The target is the RNA 2',3'-cyclic phosphodiesterase from Psychrosphaera: MQKNHSRYFIGLDLSSTDKLAIAHWRDKQIFAATDKPVPVENFHITLSFLGQVTQNKLEQLETLLDAISTQRVNTITNELGVFSKPKILYLGVELTPSLQQLAKQCLGVNGKLALPSPHEIYRPHITLNRKHAEAVPIMFEPPKLELNFTEFHLFESVSSSKQGKPPHYPKRMSFRLE

Our starting minibinder is this: MIPLSKLTDEQAARRVRKMIKKYPGSEENLLKLAEYAREMAEKRAREGSPAARLYREVLREAEEAIRRVRQ

Folding the sequences together gives this model.
């Protein structure tokens, strides 16, 4: 029986247009040399982190995610923020009723699979930079983007074989929203 | 985090000048600071504001820092 050491999360993928708008804005900002910008293709909104998932739980996971039936998700980007402990610069998004409903159902999957669940309040966001330790001025206002999602995904976090390269996030499963 | 758009022109210019001094060896950051100053100088000139001159001064300072890094 093959052990699966891969890490997984449930999330929303932004359109190419929205990803580029965020990247073009970020390219105009200054950062300390230690900042590690997230690759544009990796921009996403996490709904629930699952961590390591065994192969038999992956089969159960597919069934549980397929059973989620919620409306399409609409939200809007809001203000920038920093998570100080992990040193993350992020662009926040509004916790709209449709986003909250989907995120709550996704977190319920953690419980049903006996996977660790966070106790912190859900703070939806798009991670922009890692290793963000120095405050810098916001030179231009971040874009105000209306984000609309018709699908959600199971992403795998796959480490790069090359030292110093960021992970990539293949979509392993995709599920339609009403 | 304090966005420059929330500051007066004088306050924003002081912040940018501070950042030019903070990153004197970073051509990438200095180019971004110069672009901000250029855009603001042009915007204030279109509005007829005397702050256009202030941002042109900041732009000149960023360009001098860029020349030093390129030496």
């Amino acid at each position: 029986m093959q052990k699966n050491h891969s890490r997984y999360f449930i999330g929303l993928d932004l359109s190419s247009t929205d990803k580029l708008a965020i990247a073009h804005w970020r390219d105009k900002q200054i950062f300390a040399a230690t900042d590690k910008p997230v690759p544009v293709e990796n921009f996403h909104i996490t709904l629930s982190f699952l961590g390591q998932v065994t192969q038999n739980k992956l089969e159960q996971l597919e069934t549980l995610l397929d059973a989620i039936s919620t409306q399409r998700v609409n939200t809007i980007t809001n203000e920038l923020g920093v998570f100080s402990k992990p040193k993350i610069l992020y662009l926040g998004v509004e916790l709209t009723p449709s986003l909250q409903q989907l995120a709550k159902q996704c977190l319920g999957v953690n419980g049903k699979l006996a996977l660790p669940s966070p106790h912190e309040i859900y703070r939806p966001h798009i991670t922009l930079n890692r290793k963000h330790a120095e405050a810098v001025p916001i030179m231009f206002e971040p874009p105000k983007l209306e984000l609309n999602f018709t699908e959600f995904h199971l992403f795998e976090s796959v480490s790069s074989s090359k030292q110093g390269k960021p992970p990539h996030y293949p979509k392993r499963m995709s599920f339609r929203l009403e | 985090m304090i966005p420059l758009s929330k500051l007066t022109d004088e306050q924003a210019a002081r912040r940018v000048r501070k950042m030019i001094k903070k990153y004197p060896g970073s051509e990438e950051n200095l180019l971004k600071l110069a672009e901000y100053a250029r855009e603001m100088a042009e915007k204030r000139a279109r509005e007829g504001s005397p702050a256009a001159r202030l941002y042109r001064e900041v732009l000149r300072e960023a360009e001098e820092a860029i020349r030093r890094v390129r030496q």

Every structure and change in binding here comes from a computer model's assessment of the interface, and none is measured.

We begin with S5G, taking the starting design as the reference. The binder's S5, in the opening loop, hydrogen-bonds to the target's E141. The predicted verdict on this variant is inconsequential. Glycine makes no lasting contact, which suggests that this hydrogen bond contributes little. We keep serine.

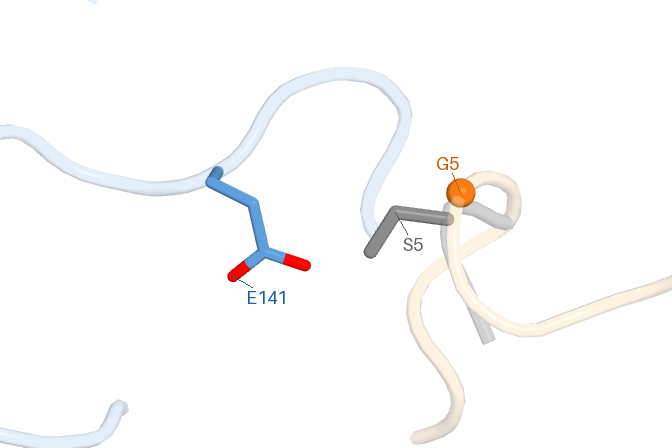
S5G beside target E141, with the old side chain gray, the new one orange and the target's residues blue. Here and below, any dashes link polar atoms that lie close in one sampled model; a bond that most other predictions lack is treated as absent in the text.

Next is K32Q, in the binder's second helix, where lysine rests against target I30 and hydrogen-bonds to the backbone of target Q29. Under this edit, predicted affinity goes down sharply. The model cannot place the binder reliably, so we can only infer that glutamine lacks the reach or charge this site needs.

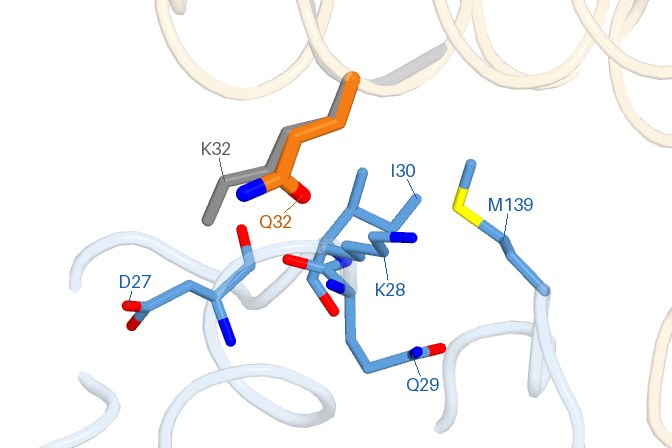
K32Q laid onto the reference pose, near target K28, Q29 and I30.

Now take L4A+Y23E+L33F. The binder's loop residue L4 touches target P137 and M139 and pairs backbones with I138. Its Y23, between the helices, meets target I30 and E134, and its L33, in the second helix, meets target I30 and M139. This variant shows far poorer predicted binding. No dependable pose emerges, and any of the three changes to nonpolar packing could be responsible.

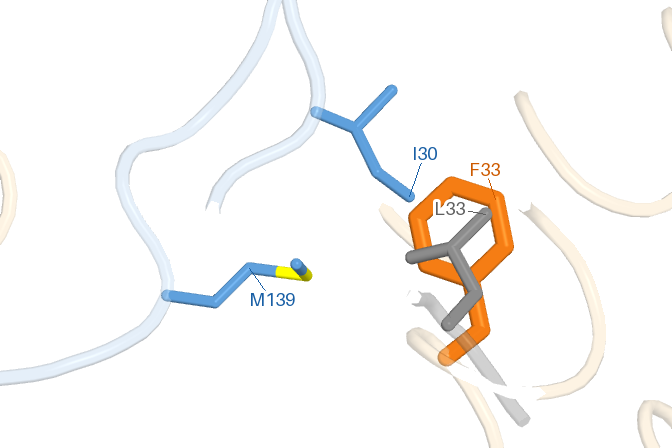
The L33F edit with target I30 and M139.

In I2M+M19D+L33V, binder L33 changes again, along with I2, which grazes target I138, and the first helix's M19, which lies against target I30 and P137. Modelled engagement with the target fades greatly. The binder's placement is uncertain. Putting aspartate's charge against nonpolar residues is plausibly costly, but we cannot separate it from the other edits.

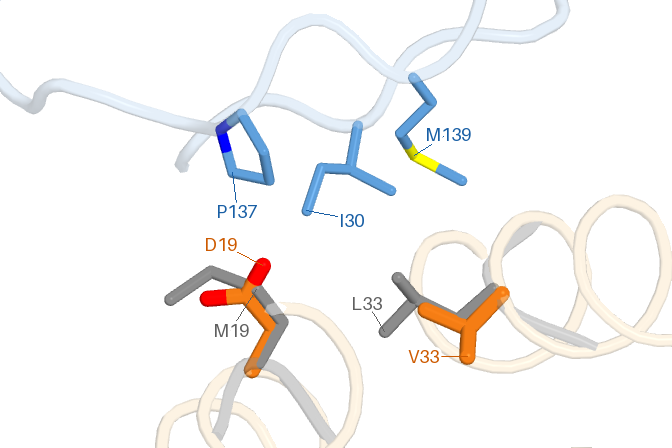
M19D and L33V laid onto the reference pose, with target I30, P137 and M139.

L4I+K22A+K32Y alters the binder's L4 and K32, whose contacts we have met, and K22, which forms a salt bridge from the first helix to target E134. Once these edits are in, affinity is expected to be much lower. Again there is no trustworthy pose. Losing K32 could be enough, given K32Q, though the other edits may contribute.

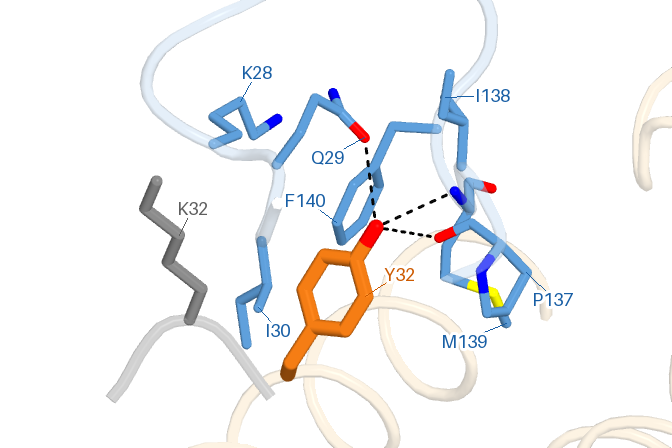
K32Y among target residues including Q29, I30 and M139.

Consider P3A+L4G+K22E. The binder's P3 leans on target I138, next to L4's contacts, and K22 is the partner of target E134. The computed verdict is detrimental. The binder shifts: A3 and E22 have no stable partners, G4 only brushes target L80, and M1 loses its packing, although binder R15 gains target P137. A looser loop and a reversed charge may both matter.

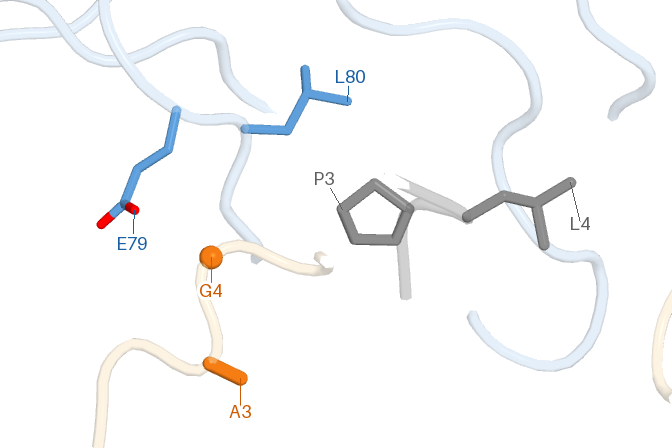
L4G and P3A near target E79 and L80, with the old binder laid onto the new pose.

L4V+M19A+E39A shortens three binder side chains: L4 and M19, which share target P137, and E39, which touches target F140 from the second helix. Under these edits, predicted affinity goes down. In a shifted pose, V4 meets target L80, A19 skims target I138, and A39 still reaches target F140, while binder M1 and P3 lose their packing. The larger nonpolar residues may help hold the loop in register. The starting design remains our reference.

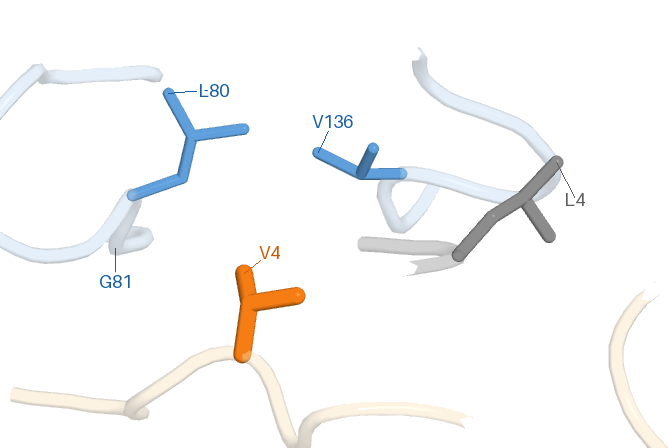
L4V near target L80, G81 and V136, with the old binder laid onto the new pose.

Now I2F, at the loop position where isoleucine makes only glancing contact with target I138. This variant shows far better predicted binding and becomes the reference. F2 packs against target P137 and forms a backbone hydrogen bond with I138. Binder M1 gains target L80 and a hydrogen bond to E134, and binder K32 reaches the backbone of target D27. Aromatic rings sit well on proline, which may seat the whole loop. That apparently outweighs losing the bonds from binder K22 and Y23 to target E134, along with P3's packing.

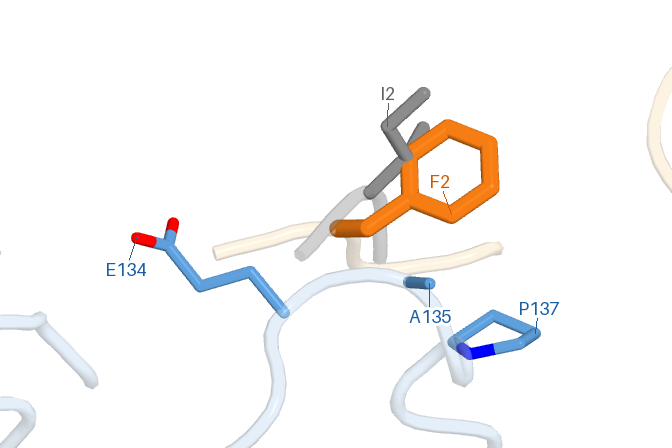
I2F with target E134, A135 and P137, the old binder laid onto the new pose.

M1V changes the binder's first residue, which touches target L80, V82, L89 and I138 and makes a backbone hydrogen bond to E134. Modelled engagement likely remains steady. Valine keeps that bond and covers target L80, G81 and V82, so a smaller nonpolar group seems sufficient. The reference stays as it is.

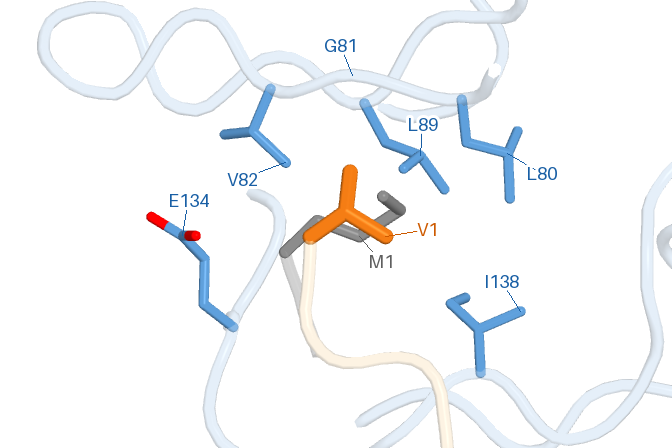
M1V with target residues including L80, V82 and E134.

With Y36I we return to the second helix, where tyrosine lies across target M139 and F140. Once this edit is in, affinity is predicted to be far lower. The model finds no convincing arrangement. Perhaps a compact, branched side chain cannot replace the broad ring.

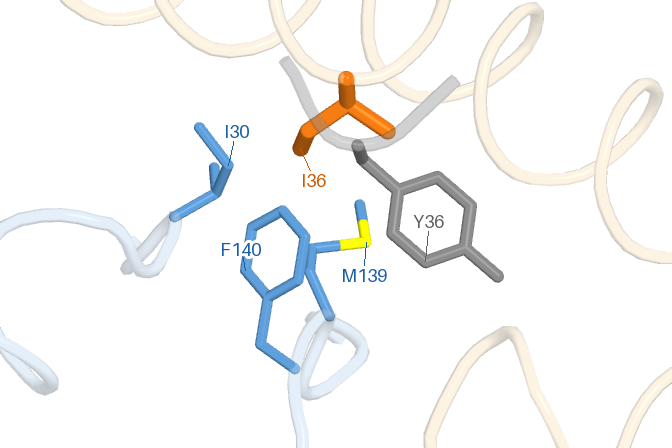
Y36I with target I30, M139 and F140.

What about P3L? In the reference, this loop proline hardly reaches target I138. The predicted verdict is beneficial, and we carry the edit forward. Leucine now packs against I138. The gain could come from that contact, or from freeing the backbone of proline's constraint.

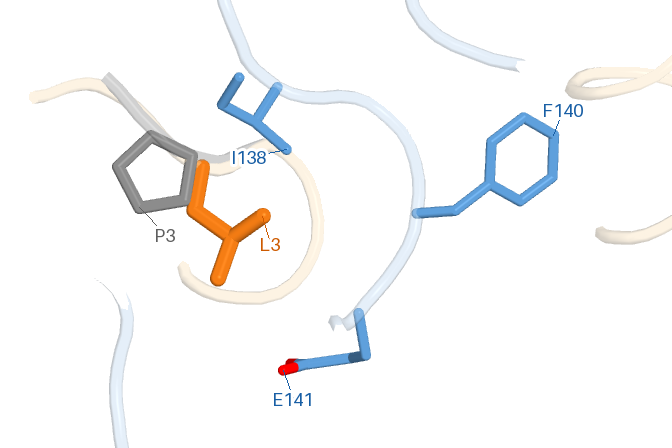
P3L with target I138, F140 and E141.

E35D shortens a second-helix glutamate that forms a salt bridge with target K28 and touches F140. Under this edit, computed affinity holds steady. Aspartate only grazes both residues, suggesting that the salt bridge is worth little. The reference keeps glutamate.

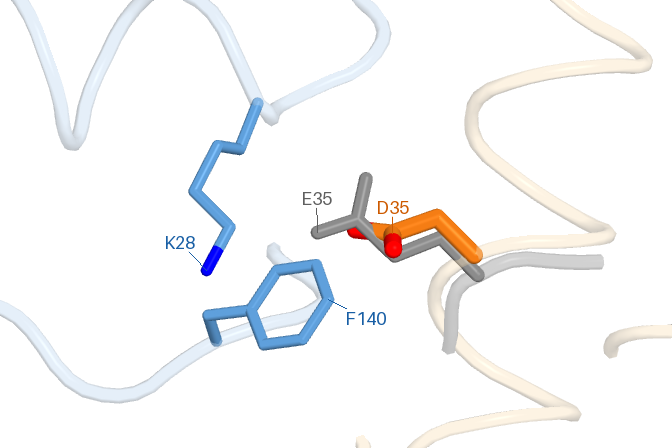
E35D with target K28 and F140.

Nearby, L33I reshapes a leucine that rests on target I30. The variant shows essentially unchanged predicted binding and is not adopted. Isoleucine keeps that contact, so either isomer seems to fit. Elsewhere, binder M19 gains target M139, while binder R15 lets go of target A135 and P137.

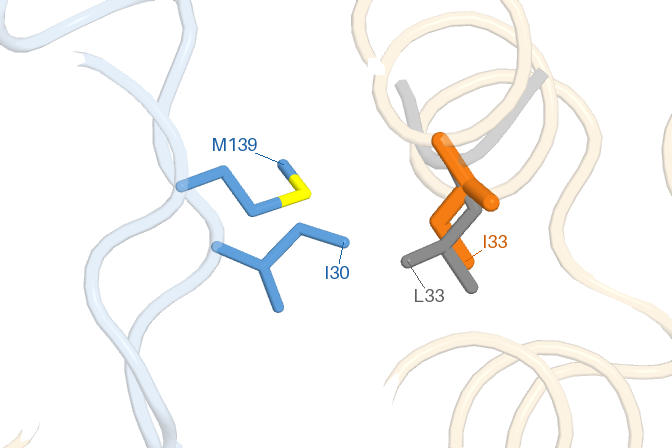
L33I with target I30 and M139.

Now M1V+T8S+E35L. In the reference, M1 touches target L80, V82 and E134, the loop's T8 has no regular partner, and E35 meets target K28 and F140. Modelled engagement intensifies, and this variant becomes the reference. V1 holds target L80 and V82 without the bond to E134, and S8 stays off the interface. L35 packs against target K28 and F140, while K28's salt bridges to binder E35 and E39 are gone. Leucine may suit the aromatic ring and lysine's hydrocarbon stem, and M1V alone was neutral earlier, but no variant isolates E35L or T8S.

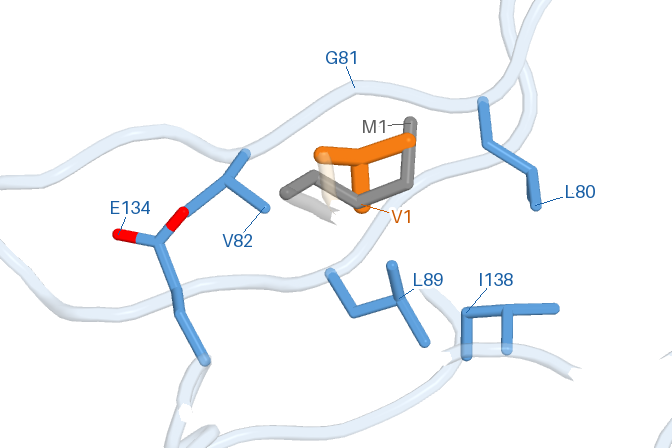
The M1V edit with target residues including L80, V82 and E134.

Y36V puts valine in place of the tyrosine covering target M139 and F140. Once it is in the sequence, expected affinity is much lower. Valine still touches both residues, so the contacts alone don't explain the drop. Together with Y36I, it suggests a need for the ring's area, or a cost of beta branching at this point in the helix.

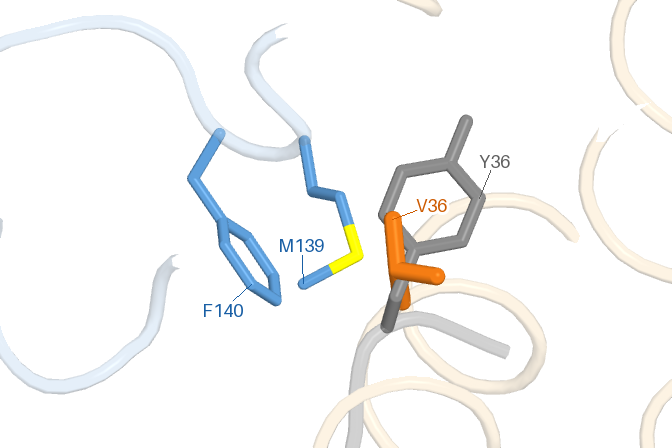
Y36V with target M139 and F140.

L3E places a charge where the binder's leucine lies against target I138. The computed verdict is inconsequential, and leucine stays. Glutamate packs against target L80 instead, while binder S5 and R15 lose their hydrogen bonds to the target. Since such different side chains perform alike, the earlier gain at position 3 may owe more to removing proline than to adding leucine.

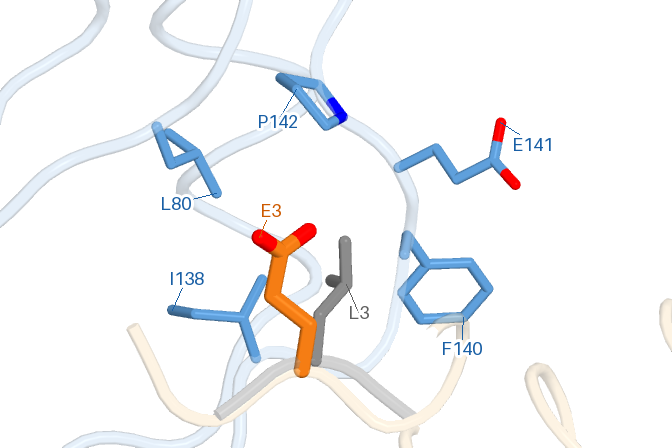
L3E with target residues including L80, I138 and E141.

The best design overall carries M1V+I2F+P3L+T8S+E35L, and is predicted to bind far better than the start, with a confidently modelled interface: VFLLSKLSDEQAARRVRKMIKKYPGSEENLLKLALYAREMAEKRAREGSPAARLYREVLREAEEAIRRVRQ

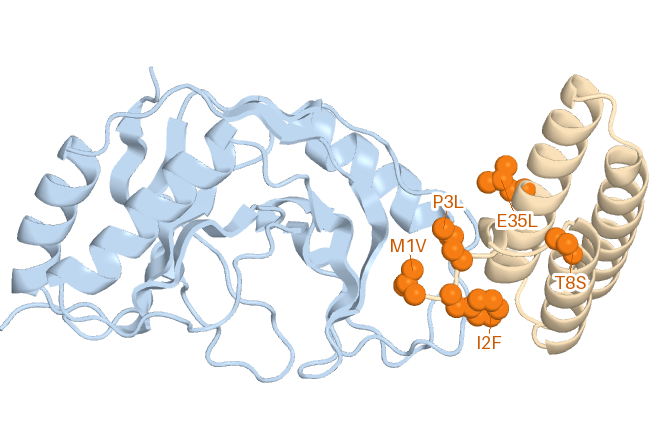
The final complex, with the target pale blue, the binder pale orange and the side chains that differ from the start as orange spheres.

So what does this target want? The predictions favor an opening loop that pairs its backbone with target I138, with phenylalanine at binder position 2 against target P137 and leucine at 4 against target P137 and M139. Position 1 accepts methionine or valine beside target L80 and V82, and position 3 does well with leucine or glutamate in place of proline.

In the second helix, they favor lysine at 32 for the backbone of target Q29, leucine or isoleucine at 33 for target I30, and tyrosine at 36 over target M139 and F140. Leucine at 35 and the retention of binder L4, M19 and Y23 are supported only by combined edits. The polar contacts to target E141, E134 and K28 appear dispensable. What the predictions warn against is replacing binder K32, trading Y36 for a small branched residue, and shrinking or charging several of the nonpolar contact residues together.